The target was a DUF7344 domain-containing protein.

Target sequence: MSPASDGGSDTSLSREEMYSLLASRWRRYTLYCLFVYTTPVSLATVADTVAEFEHGVPAETIPDERLTVYMRLYHTHVPKLASAGVVDYDQSEDTLSPDTGLAQLEPYLRADALDDLDDHGSWPIER

Starting nanobody, numbered sequentially along the chain: QVQLQESGGGLVQAGGSLRLSCAASGTDFRFLVMGWYRQAPGKEREFVATILIFGNTRYADSVKGRFTISRDNAKNTVYLQMNSLKPEDTAVYYCAVSNDLAGLRRDSLAYWGQGTQVTVSS

The predicted pose of the binder on its target:
């Protein structure tokens, strides 16, 4: 008898699951943070970065927009990423780390990152 | 804070090669985007090449096939291998990096090196 999925989540992500996870640009931005920052990284830092990416200005100048981003990450995006085994959310520390599923998404993030850069013009010196 | 040190410039004959390096210090995180720009006397600074943390690259048309950008994420270092150099490649070469994801937005801050001179003689 072969061992069934004892962990319940050790199966590879399906193509449909991967597309669903990457359909939100805020989820993509969250995942980029996990490659840039030393992890564990606070959800507050991720929210600042996502807000800055979205709005093009420092997060301290847009506290309402930053709060909106934080709340949607906390209530929607982080739970979706965590339940898929892509991120590890530590609720007691309010931090994110990569989980085993992130490596499966990396090739798709690579393609999406180019499109994200193109949408924002010449990097990093163009205004 | 973040400091960038370019090296590897110099004088080389046309057809020659140089390898530029740029090491970032003053931080323990990596950069989503690293790149090279150049400025010839009397001209505006122009894009040469960029590399994303995932390894994707982009090149100016004038250097495609001759230049190769690469990065070592563990060393926070970006390289530019320049082959088949031409006199029109003569410029000060600057590395640039973004230390936050806002660097994918047009108003984001970038950090710049001091520049290294590349001179290609005929």
């Amino acid at each position: 008898m072969s061992p069934a999925s004892d962990g319940g989540s050790d199966t590879s992500l399906s193509r449909e699951e991967m597309y669903s996870l990457l359909a939100s640009r805020w989820r993509r931005y969250t995942l980029y943070c996990l490659f840039v920052y030393t992890t564990p990284v606070s959800l507050a830092t991720v929210a600042d970065t996502v807000a800055e990416f979205e709005h093009g200005v420092p997060a301290e100048t847009i506290p309402d927009e930053r709060l909106t981003v934080y709340m949607r990450l906390y209530h929607t995006h982080v739970p979706k990423l965590a339940s898929a085994g892509v991120v590890d959310y530590d609720q007691s520390e309010d931090t994110l780390s990569p989980d085993t599923g992130l490596a499966q998404l990396e090739p798709y993030l690579r393609a999406d990152a180019l499109d994200d850069l193109d949408d924002h013009g010449s990097w990093p010196i163009e205004r | 804070q973040v400091q960038l040190q370019e090296s590897g410039g110099g004088l080389v004959q046309a057809g020659g090669s140089l390898r530029l390096s740029c090491a970032a210090s003053g931080t323990d995180f990596r950069f989503l985007v690293m790149g090279w720009y150049r400025q010839a006397p009397g001209k505006e600074r122009e894009f040469v090449a960029t590399i994303l943390i995932f390894g994707n690259t982009r090149y100016a048309d004038s250097v495609k096939g001759r230049f190769t950008i690469s990065r070592d994420n563990a060393k926070n270092t970006v390289y530019l291998q320049m082959n088949s150099l031409k006199p029109e490649d003569t410029a000060v070469y600057y590395c640039a990096v973004s230390n936050d994801l806002a660097g994918l937005r047009r108003d984001s801050l970038a950090y710049w090196g001091q520049g290294t001179q590349v001179t290609v003689s005929s």

All structures and changes in binding described here were computed, not measured.

The first variant combined N56Y in CDR2 with A96L in CDR3, and predicted affinity decreased sharply. Binder N56 had hydrogen-bonded to the backbone of target R110 and rested against R110 and L114, while binder A96 grazed target W123. The larger side chains may not have fitted, but the variant could not be placed reliably on the target.

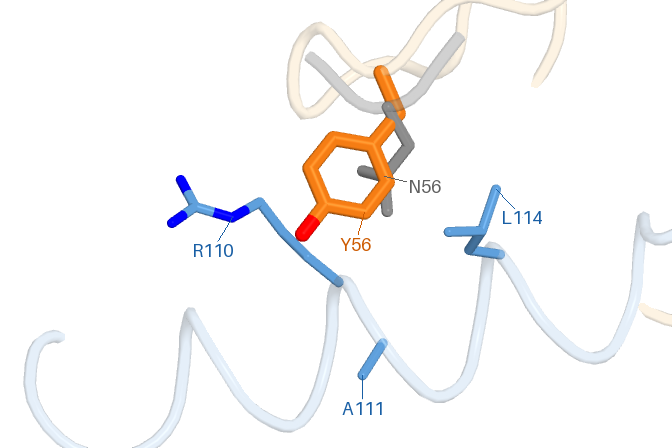
N56Y near target R110, A111 and L114, with the old side chain gray, the new one orange and target residues blue. The close-ups each come from a single predicted structure, whose polar contacts are dashed; the text counts only contacts that most of the models share.

The starting design next received G35K in CDR1 and R105K in CDR3. The modelled interface deteriorated severely, leaving no dependable pose. Binder G35 had lightly touched target W123, and binder R105 had hydrogen-bonded to target H120. A lysine may have crowded the tryptophan or failed to reproduce arginine's bonding geometry.

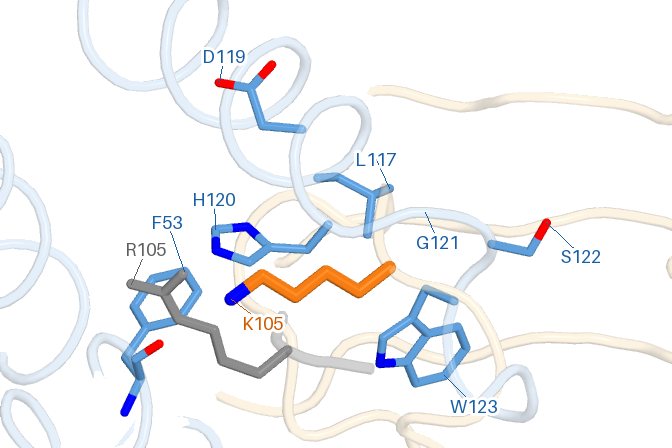
R105K, overlaid on the earlier pose, near target H120 and W123.

With F29N alone in CDR1, predicted affinity increased, and this variant became the baseline. The phenylalanine had lain against target V36 and Y37; asparagine kept only the Y37 contact, and the binder shifted. A small polar residue may have suited this loop edge by letting the rest of the binder settle differently.

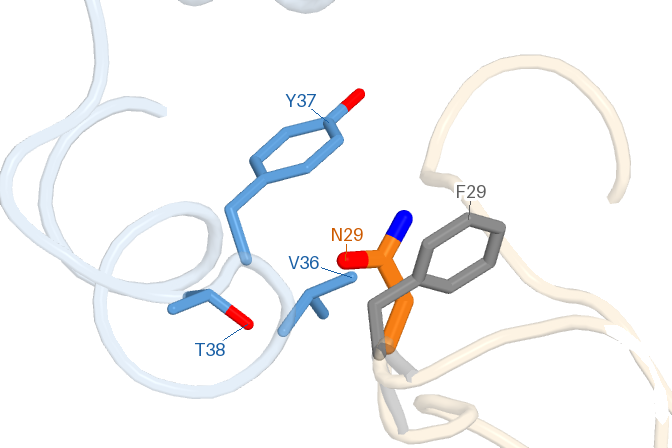
F29N beside target V36, Y37 and T38.

Pairing N29M with L109E in CDR3 decreased predicted affinity greatly. Binder N29 had touched target Y37, whereas binder L109 had no stable partner. No reliable pose emerged, so contacts could not show whether the returning hydrophobic bulk or the new negative charge was responsible.

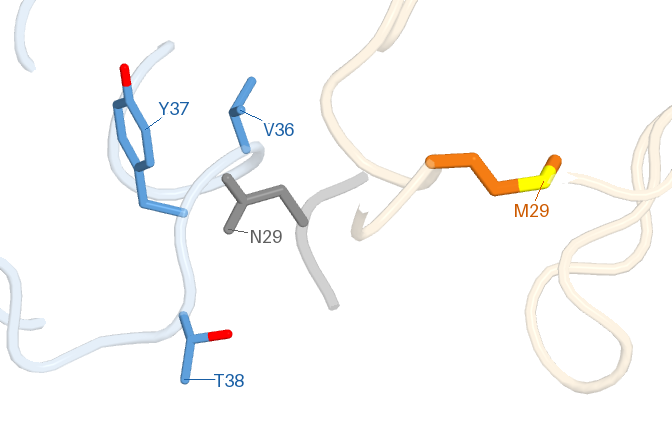
N29M, overlaid on the earlier pose, with target V36, Y37 and T38.

I53V in CDR2 and L104H in CDR3 left predicted affinity essentially unchanged and were not kept. The shorter valine only brushed target F35, against which isoleucine had packed. Histidine exchanged leucine's hydrophobic contacts with target F53 and L117 for one with G56. Either both changes were tolerated or their effects cancelled.

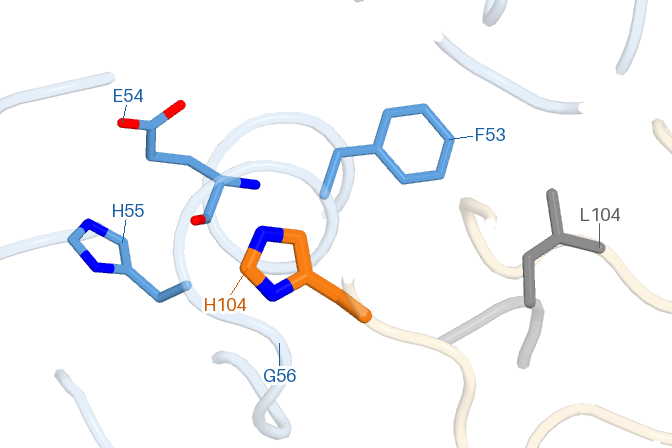
L104H near target F53 and G56, with the old binder overlaid on the new pose.

When L32P in CDR1 was combined with F54L in CDR2, the modelled interface improved, and both were carried forward. Binder residue 32 moved from target L117 to V36. Leucine at 54 retained the contacts with target Y32, F35, E106 and R110, including the backbone hydrogen bond to R110, and traded A113 for L109. It may have fitted better between these helices, and proline may have stiffened CDR1, but this variant could not separate the two. The gain came despite a lost hydrogen bond from framework Y37 to the target W123 backbone.

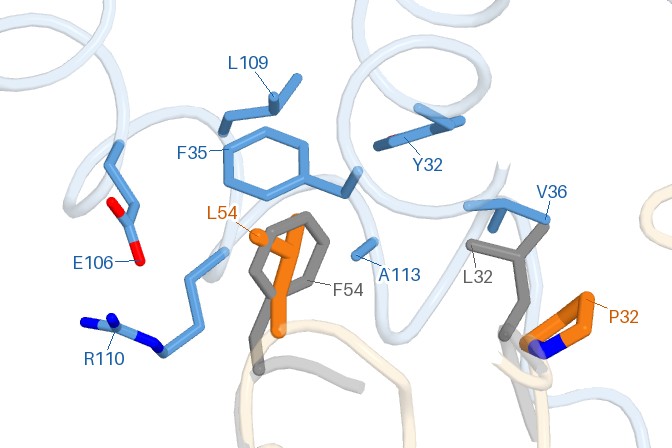
F54L and L32P with target Y32, F35, V36, L109 and R110.

Adding D28E in CDR1 and L109R in CDR3 increased predicted affinity and set a new baseline. Binder residue 28 lost its backbone hydrogen bond to target T38, and the new arginine lay against the like-charged target R127. Neither change readily explained the gain. It may have arisen elsewhere, as binder L52, N56 and S98 picked up contacts with target L114, R110 and W123, respectively.

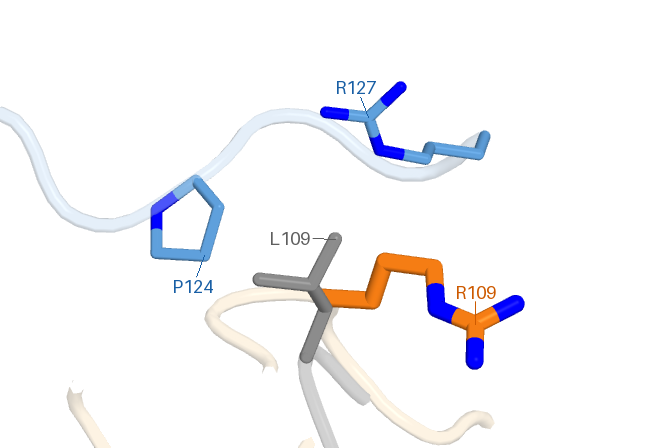
L109R near target P124 and R127, with the old binder overlaid on the new pose.

With L52G in CDR2 and D107G in CDR3, the modelled interface deteriorated markedly. Binder L52 had covered target A113, L114 and D118, and glycine held none of them; binder residue 107 had no stable contact in either form. The pose shifted, and binder N56 lost its hydrogen bond to target R110. Stripping hydrophobic cover from that helix was a plausible cause, although a more flexible CDR3 may have contributed.

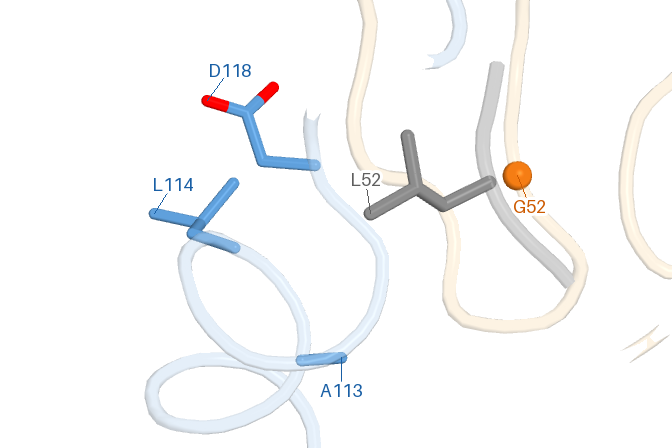
L52G facing target A113, L114 and D118.

L54F together with R106H in CDR3 produced a large decrease in predicted affinity. Phenylalanine touched more of the target, adding E106, A113 and L117. Histidine, however, replaced arginine's salt bridge to target E52 with a hydrogen bond, and binder A102 and R105 lost their hydrogen bonds to target F53 and Y29. Either the added bulk or the lost charge pairing could have been responsible.

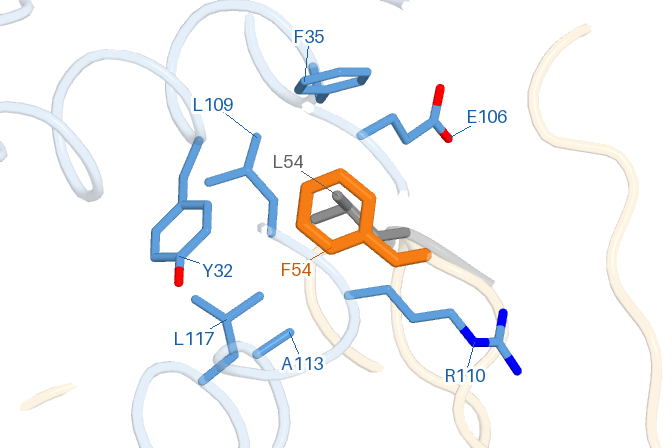
L54F among target Y32, F35, R110, A113 and L117.

The variant carrying I53L and R105I showed a steep decrease in predicted affinity. Leucine preserved the packing against target F35 and V36. In the baseline, binder R105 now hydrogen-bonded to target Y29 and leaned on F53, but isoleucine found no lasting partner. The backbone hydrogen bond between binder A102 and target F53 also disappeared, suggesting that CDR3 had loosened.

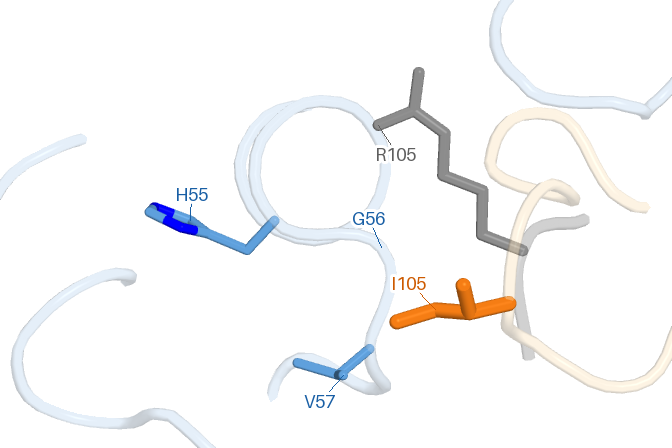
R105I near target H55, G56 and V57, with the old binder overlaid on the new pose.

After E28N in CDR1 and S108M in CDR3, the modelled interface deteriorated. Asparagine restored the backbone hydrogen bond to target T38. Serine had skimmed target W123 and P124, while methionine grazed only P124, burying little of its hydrophobic side chain there. Binder R30, L52 and A102 each lost some packing, which may have outweighed the recovered bond.

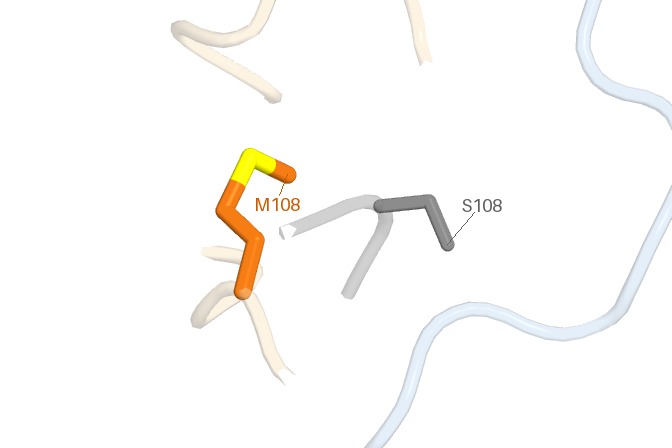
S108M, with the old binder overlaid on the new pose and no target residue near enough to draw.

Two CDR3 mutations, A102G and R105W, decreased predicted affinity strongly. Alanine had sat against target T49 and E52 and bonded backbone to backbone with F53; glycine scarcely reached F53. Tryptophan kept neither of arginine's contacts. Both mutations thus removed interactions with the same target helix, and their shares of the loss remained unresolved.

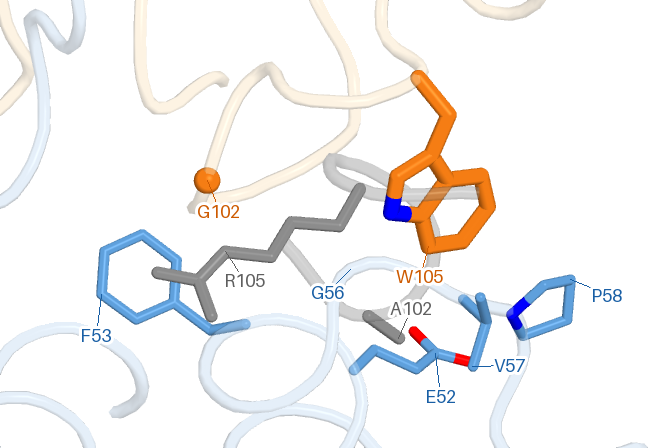
R105W and A102G near target E52, F53 and P58, with the old binder overlaid on the new pose.

N29D was then paired with L52I, and the modelled interface deteriorated. Aspartate stayed against target Y37 and added hydrogen bonds to T38, while isoleucine kept target A113 and L114 but exchanged D118 for L117. The binder shifted, and its A102 lost contact with target T49 and the backbone bond to F53. The extra CDR1 bonds apparently did not compensate.

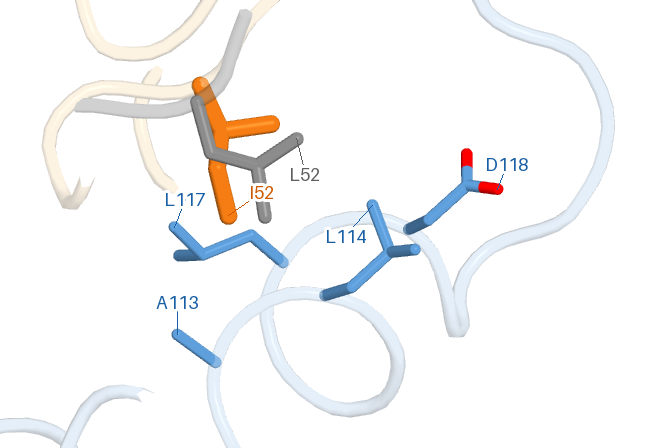
L52I facing target A113, L114, L117 and D118.

R105Y on its own decreased predicted affinity. Tyrosine hydrogen-bonded to target E52 and touched P58, abandoning arginine's partners, target Y29 and F53. Binder A102 again lost its backbone bond. Consistent with the isoleucine and tryptophan variants, this suggested that arginine's reach and hydrogen-bonding head helped to seat CDR3.

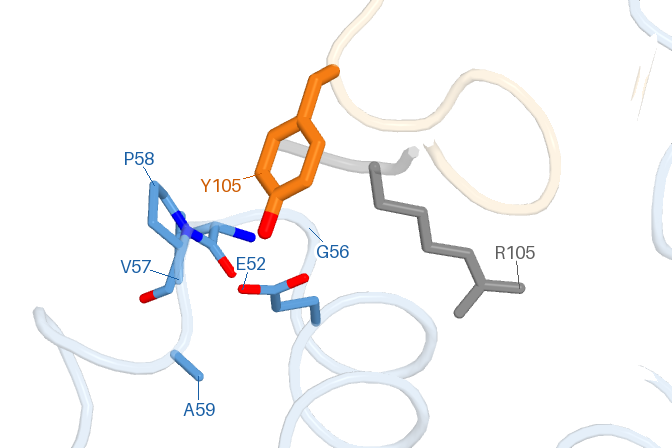
R105Y near target E52 and P58, with the old binder overlaid on the new pose.

When L54F was made alone, the modelled interface deteriorated severely. The ring retained leucine's contacts and added target E106, A113 and L117, but binder T50, I53 and N56 lost their packing against target W123, F35 and R110. Its bulk probably displaced neighbouring CDR2 residues. This mutation could therefore have accounted for the loss seen alongside R106H, and F54L likely contributed to the earlier gain.

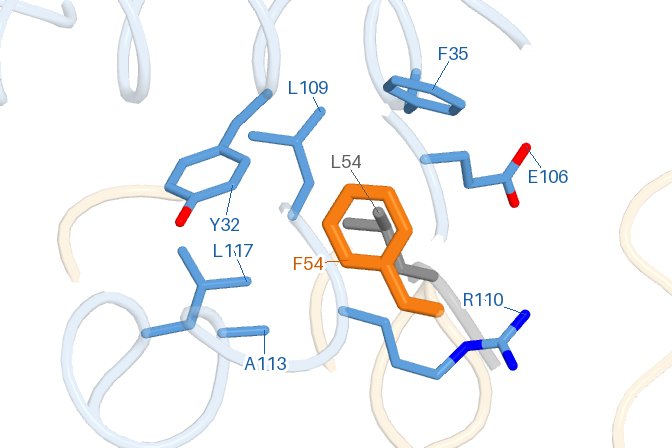
L54F with target Y32, F35, E106, R110 and L117.

The best design carried D28E, F29N, L32P, F54L and L109R. Its interface was modelled with confidence, and its predicted affinity was far higher than at the start.

Final sequence: QVQLQESGGGLVQAGGSLRLSCAASGTENRFPVMGWYRQAPGKEREFVATILILGNTRYADSVKGRFTISRDNAKNTVYLQMNSLKPEDTAVYYCAVSNDLAGLRRDSRAYWGQGTQVTVSS

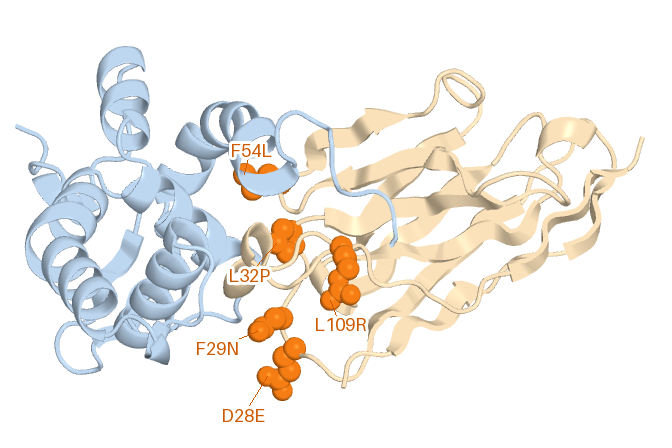
The final complex, with the target pale blue, the binder pale orange and side chains that differ from the start as orange spheres.

Overall, the predictions favored medium-sized aliphatic side chains in CDR2: L52 over target A113 and L114, I53 against target F35 and V36, and, most clearly, L54 among target Y32, F35, L109 and R110. Polar contacts flanked this patch, with binder N56 bonding to the target R110 backbone and binder R58 pairing with target D118. In CDR3, the preferred model placed hydrophobic L101 and small A102 against the helix bearing target F53, with arginines at 105 and 106 reaching target Y29 and E52. In CDR1, asparagine was favored over phenylalanine at 29, whereas binder E28, P32 and R109 were supported only in combination with other mutations.

The predictions argued against aromatic residues at binder positions 54 and 105 and, less directly, against glycine at 52 or 102 and bulky residues at 35, 56 or 96. Extra local contacts did not raise predicted affinity when they came at the expense of CDR2 packing or the backbone bond between binder A102 and target F53.